# Swapping residues in a minibinder for the Rhodoferax sp. DUF2384 domain-containing protein

Target: MHSSCQQAPDRARDHQFIAMLDAYRSSGGLARAQEILAMFKRCGGPGVSALARWVVSRELICFEWQAQTWLPVFQFNRRDLTPDLRLRPVFAELTQIYDSWEVATWFSLPNPWLAQRAPVDTLRRDHDAVLEAARAERFALSG

Starting binder: MTREREERLESILKKNEKLFMRLFIIAFEDFFENSDLSDPEGIEEFRELVREFKDFMEFLEKLE

Predicted structure:
């Protein structure tokens, strides 16, 4: 992860994280892993092994900031705290070109393929549009 | 298990090692803060947590 020369210092990453916090507020925000696991326990839902498996399988994304593991909350079905499986094809496109921090950033920023709306704000109305934007992103950066 | 599968598993573990450790440490710390091993319910909760860890390790061994 940090074996290559990173161009962004800690302050730039902190500013990006704060911007993500603002962008994700309307979709449930960002949660630390311990907050997710506490919700699992209260609801009698999935366990720690399920969360670990979902991240390894790229059904969820998480990223590190300030020695904490963070997960954007929009990824979860609110009723049972399982991954929203409609995101699998979106993650499949984006993880070909981006690490998890970059994927989280992509969802949070205005997107020209989505009329300058953030993908995370578009998901509830038009999941197909977000998938097409992800495909366009992968094509432009791969090709 | 072939050499190629072993190398893929090692890569997955290497990339995700810190995540595994953080998630399970969080779970075990929460257990020790909120549960009591002198109580049968606490013992069963601990066994379930150990079982989850074992299930996860088996999942990793079966990845292709």

All structures and binding effects here are computed predictions, not measurements.

## Round 1: E52→Q

With E52→Q in helix 2, the binder is predicted to bind better. The glutamate rests against target G47 and V48 and hydrogen-bonds to the backbone of V48 and S49. Glutamine keeps all that, while adding packing and a backbone hydrogen bond with S49. A neutral amide may suit this close approach because it costs less to pull out of water than a charge, though contacts also shift along helix 1. This becomes the baseline.

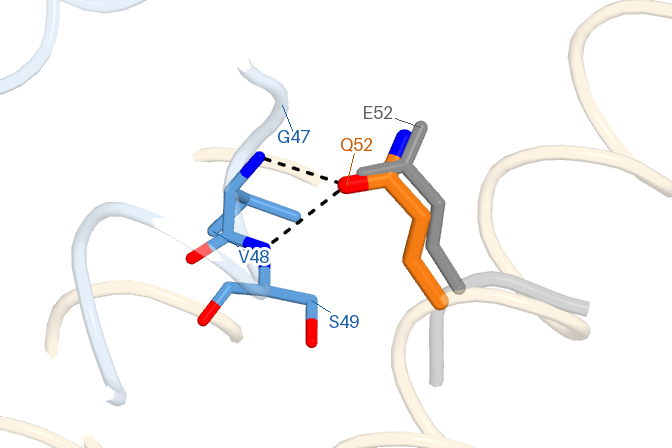
E52→Q beside target G47, V48 and S49, with the old side chain gray, the new one orange and target residues blue. Dashes in these pictures mark polar contacts in a single prediction; the discussion ignores those that don't recur across predictions.

## Round 2: F59→M

Predicted binding is weaker after F59→M in helix 2. The phenylalanine lies against target R53 and V56, whereas the methionine variant cannot be placed reliably on the target. A flexible chain may be a poor substitute for a flat ring, but that is only a guess. F59 stays.

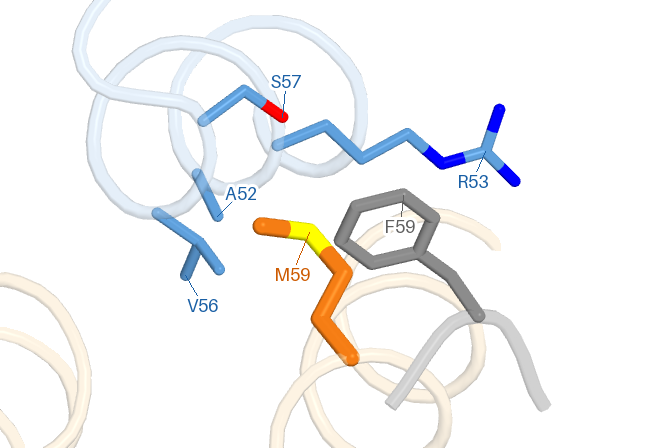
F59→M, overlaid on the earlier design's pose, near target A52, R53, V56 and S57.

## Round 3: I12→V

I12→V in helix 1 leaves predicted binding about the same. Isoleucine reaches target Y98 and D99, while the shorter valine finds no lasting partner. Binder K15 also loses its salt bridge to target D99, but gains elsewhere, such as binder I26 meeting target L37, may compensate. The baseline keeps I12.

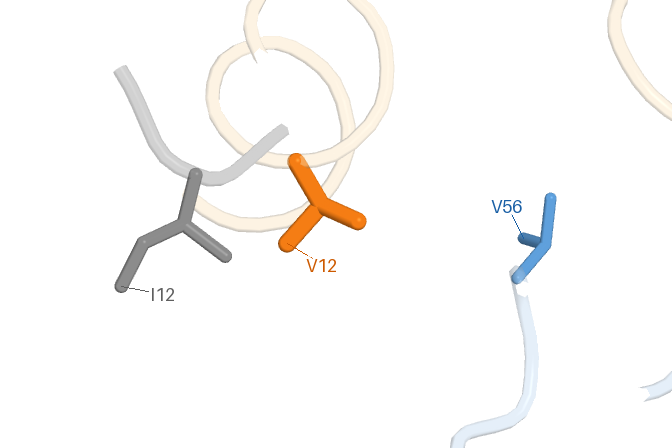
I12→V with target V56, the old binder overlaid on the new pose.

## Round 4: F59→W

The F59→W variant is expected to be a stronger binder. Tryptophan keeps the same target partners, R53 and V56, and its broader ring plausibly covers them more fully. In helix 1, binder N16 and L19 pick up target V56 and V55 respectively, while contacts with target I97 and D99 drop away. W59 joins the baseline.

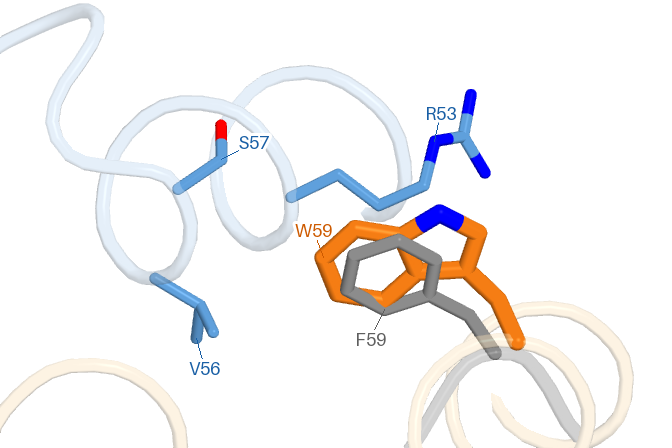
F59→W beside target R53, V56 and S57.

## Round 5: R22→S

Swapping R22→S in helix 1 makes no clear difference to predicted binding. Arginine leans on target E64 and forms a salt bridge with it, and serine offers a hydrogen bond instead. The charge pair therefore seems dispensable, at least when a polar contact replaces it. R22 remains.

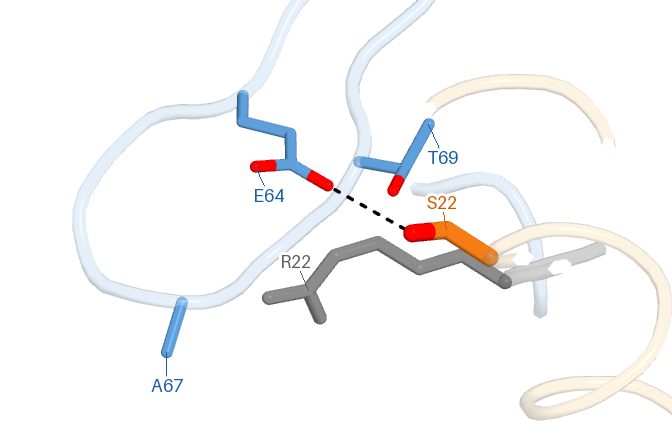
R22→S near target E64, A67 and T69.

## Round 6: L23→V

The design with L23→V in helix 1 is predicted to bind worse. Leucine spans target L51 and A52, but valine reaches only L51, and binder Q52 loses its backbone hydrogen bond to target S49. Valine is probably too short for this hydrophobic patch, and it is also less comfortable in a helix. The swap is dropped.

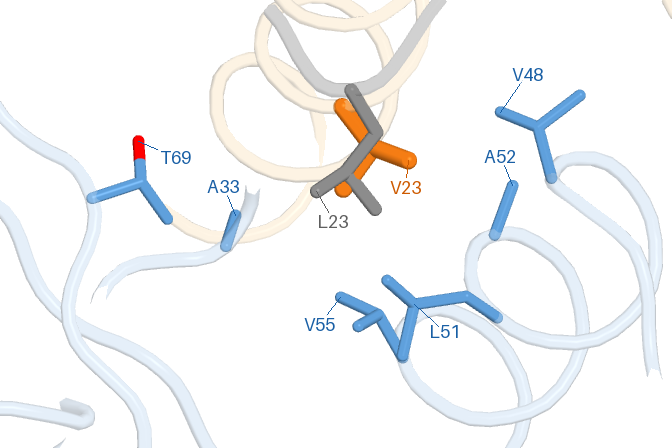
L23→V among target V48, L51, A52 and V55.

## Round 7: R3→D

Predicted binding is essentially unchanged by R3→D. At the start of helix 1, neither residue holds on to the target, which may be why even a charge reversal passes unnoticed. The baseline stands.

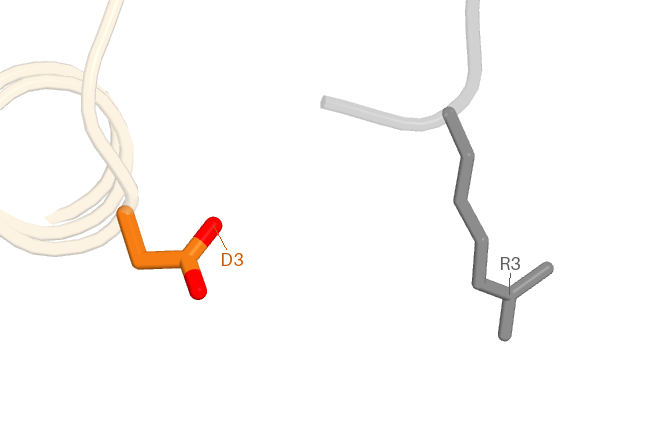
R3→D, with the old binder overlaid on the new pose and no target residue close enough to show.

## Round 8: R22→F and F24→Y

Together, R22→F and F24→Y in helix 1 are expected to make a much weaker binder. Position 22 trades its salt bridge with target E64 for packing against T69. At position 24, tyrosine keeps target V48 and S49 and adds a hydrogen bond to S49, but loses A52. Binder Q52 also stops packing against target V48. The hydroxyl may disturb a snug site, though the effects of the two swaps cannot be separated. Neither is kept.

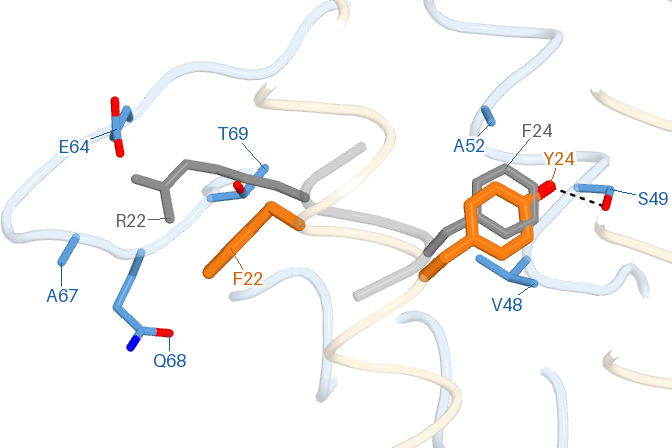
R22→F and F24→Y with target V48, S49, A52, E64 and T69.

## Round 9: N16→G

N16→G gives weaker predicted binding. The asparagine touches target V56, and glycine has no side chain to do so. Glycine also tends to loosen helices, so the cost could come from lost packing, a less stable helix 1, or both. N16 stays.

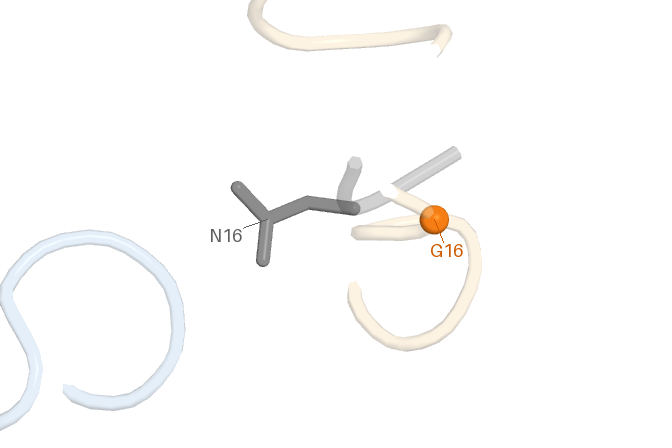
N16→G, with the old binder overlaid on the new pose and no target residue within drawing range.

## Round 10: D30→W

With D30→W in helix 1, the design is predicted to bind worse. Aspartate forms a salt bridge with target K41, whereas tryptophan lies against A38 and K41. Binder N16 and L19 also lose target V56 and V55. Extra bulk apparently does not repay the loss of a complementary charge, and the baseline keeps D30.

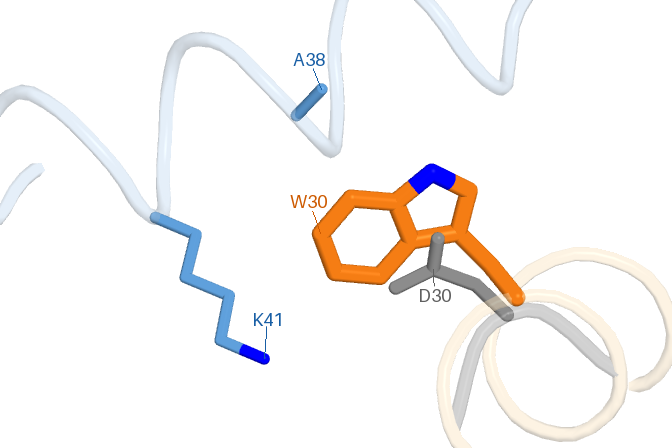
D30→W beside target A38 and K41.

## Round 11: L9→E

Predicted binding is stronger with L9→E in helix 1. The contacts do not explain this: neither residue consistently touches the target, and the only change is that binder L19 parts from target E64. Glutamate might simply suit an exposed helical position better than leucine. E9 is carried forward.

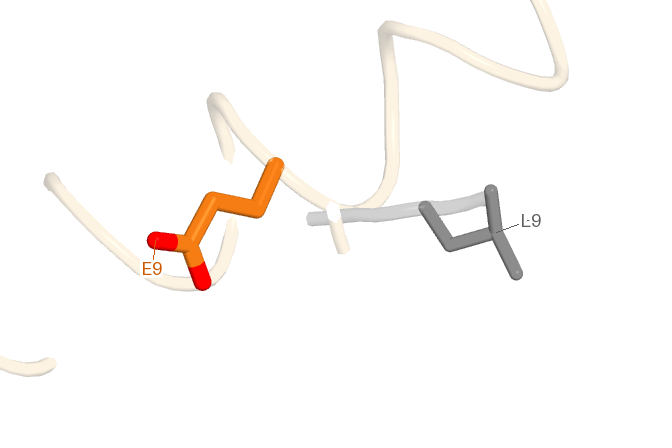
L9→E, with the old binder overlaid on the new pose and no target residue near enough to draw.

## Round 12: L23→A

The L23→A variant is predicted to bind far worse. Alanine removes most of the side chain that meets target L51 and A52, and no trustworthy placement of the binder emerges. Taken with the valine result, this suggests that the penalty grows as this side chain shrinks. L23 is retained.

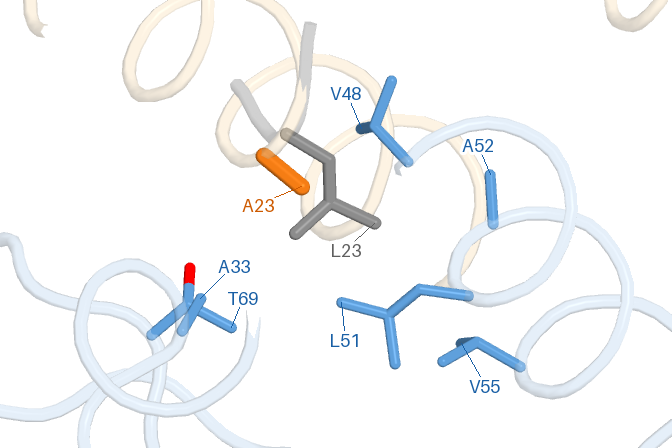
L23→A among target V48, L51, A52 and V55.

## Round 13: R22→K and F24→Y

Combining R22→K with F24→Y makes predicted binding much weaker. Lysine preserves the salt bridge to target E64 but not the packing, and tyrosine still meets target V48 and S49. Binder Q52 loses its backbone hydrogen bond to S49. These changes look small for such a drop. F24→Y is the likelier suspect, since it also appears in round 8 and position 22 tolerates serine, but it is not tested alone. Both swaps are discarded.

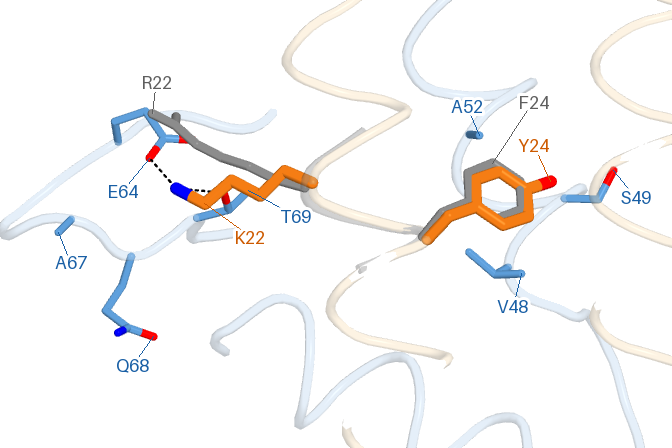
R22→K and F24→Y with target V48, S49, A52 and E64.

## Round 14: F20→A and L60→Y

Pairing F20→A in helix 1 with L60→Y in helix 2 is expected to give a stronger binder. Beforehand, F20 only grazes target A52 and V56, and L60 just brushes V56. Afterwards, A20 sits against target A52 and Y60 against V56. Binder R8, E9 and I12 also gain target I97, Q96 and Y98 respectively, while binder L19 loses target V55. Moving bulk between the helices may help the binder settle, though neither swap can be credited alone. Both enter the baseline.

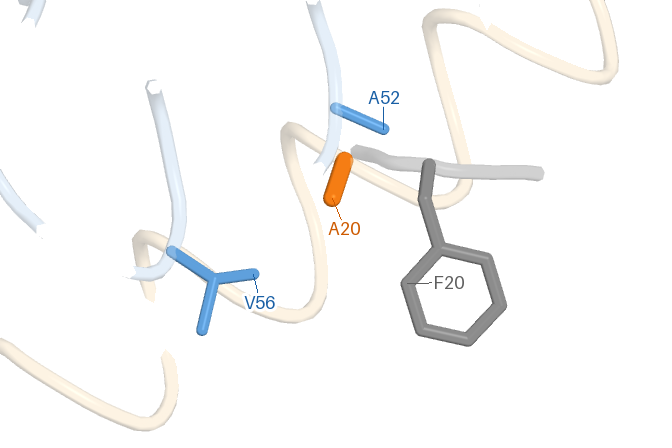
F20→A beside target A52 and V56.

## Round 15: R51→Q

R51→Q is predicted to bind about as well as the baseline. Although it neighbors binder Q52 in helix 2, position 51 has no persistent target contact with either side chain. The swap is not adopted.

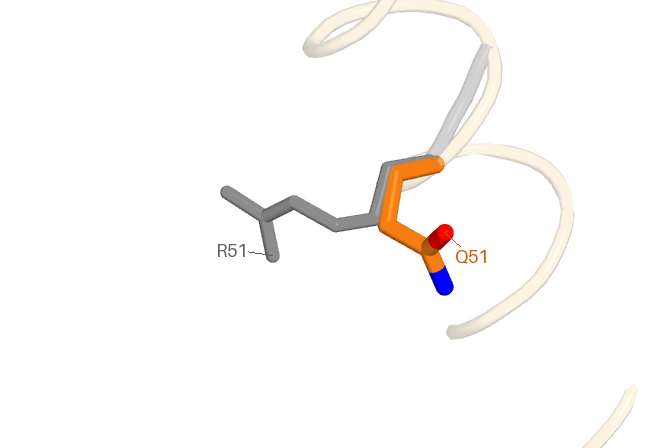
R51→Q, with no target residue close enough to show.

## Round 16: F53→L

After F53→L in helix 2, predicted binding holds level. Neither residue engages the target, and leucine presumably fills any structural role of the ring adequately. The binder keeps F53.

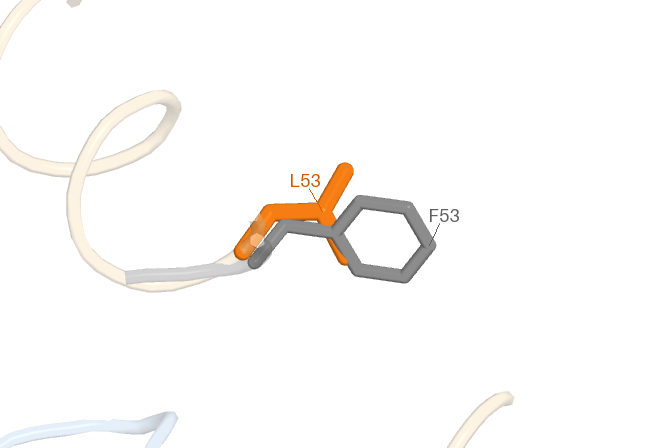
F53→L, with no target residue within drawing range.

## Round 17: E4→S

E4→S has no appreciable effect on predicted binding. Glutamate and serine both lack a regular target partner this early in helix 1, much as at position 3. E4 stays.

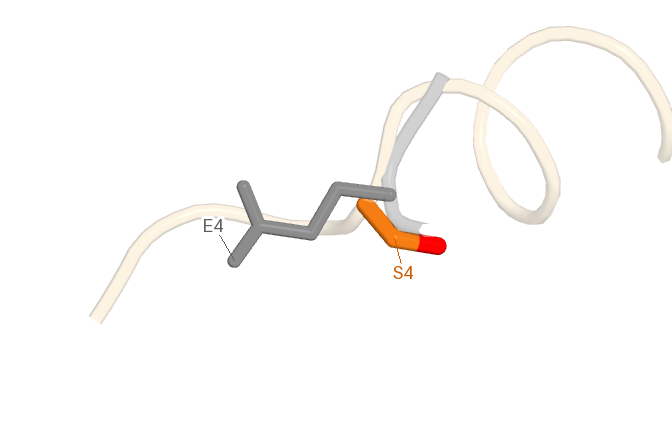
E4→S, with no target residue near enough to draw.

## Round 18: R5→Y

The R5→Y variant is expected to be a comparable binder. In helix 1, arginine only skims target Q96 and S142. Tyrosine rests on S142 and hydrogen-bonds to its backbone, and binder E9 gains a salt bridge to target R58. S142 lies near the target's chain end, where mobility may make contacts worth little. The baseline is unchanged.

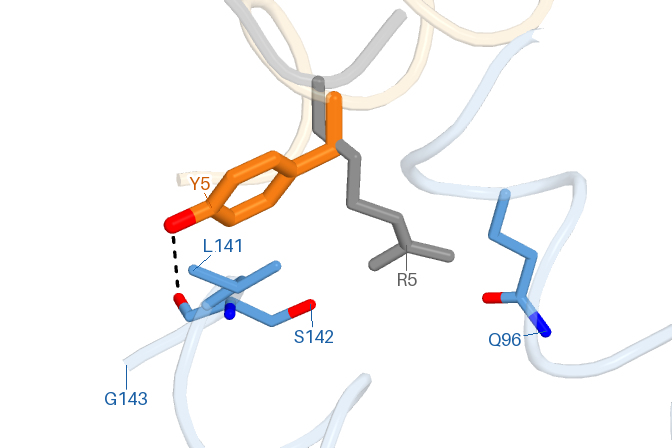
R5→Y near target Q96, L141, S142 and G143.

## Round 19: E45→D

Predicted binding stays about the same with E45→D in helix 2. The shorter aspartate gives up the salt bridge to target K41, perhaps cheaply because binder D30 also pairs with that lysine. E45 remains.

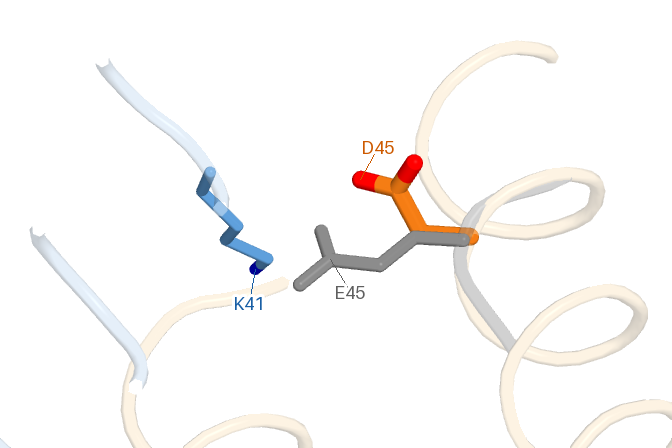
E45→D with target K41.

## The design with L9→E, F20→A, E52→Q, F59→W and L60→Y

The best design overall comes from round 14. It is predicted to bind far better than the starting binder, and its interface is modelled with confidence.

Final binder: MTREREEREESILKKNEKLAMRLFIIAFEDFFENSDLSDPEGIEEFRELVRQFKDFMEWYEKLE

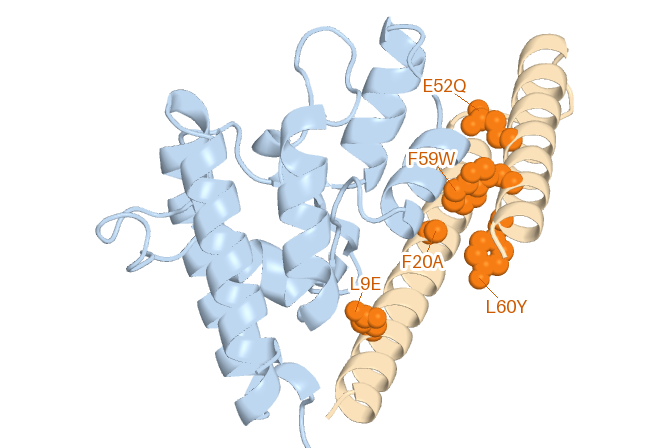
The whole final complex, with the target pale blue, the binder pale orange and side chains that differ from the start as orange spheres.

## What this target wants from a binder

The predictions favor hydrophobic coverage of the target helix from V48 to V56. Binder L23, F24, A27 and F56 supply it, together with a large aromatic at 59, where tryptophan beats phenylalanine, and the pairing of a small A20 with a bulky Y60. At binder position 52, neutral glutamine is preferred over glutamate for hydrogen bonding to the backbone of target V48 and S49.

Around this core, the models favor an acid at binder position 30 facing target K41, and asparagine over glycine at 16, which ends up touching target V55 and hydrogen-bonding to S100. Glutamate is preferred to leucine at 9, for unclear reasons. Binder R8, E9, I12 and K15 extend the interface over target Q96 to D99, and binder L19 covers target C62 to E64. Binder positions 3, 4, 5, 12, 22, 45, 51 and 53 tolerate the single swaps tried, without benefit.

The predictions argue against shrinking binder L23, or placing methionine at 59, glycine at 16 or tryptophan at 30. Tyrosine at 24 also looks best avoided, although that evidence comes only from paired swaps.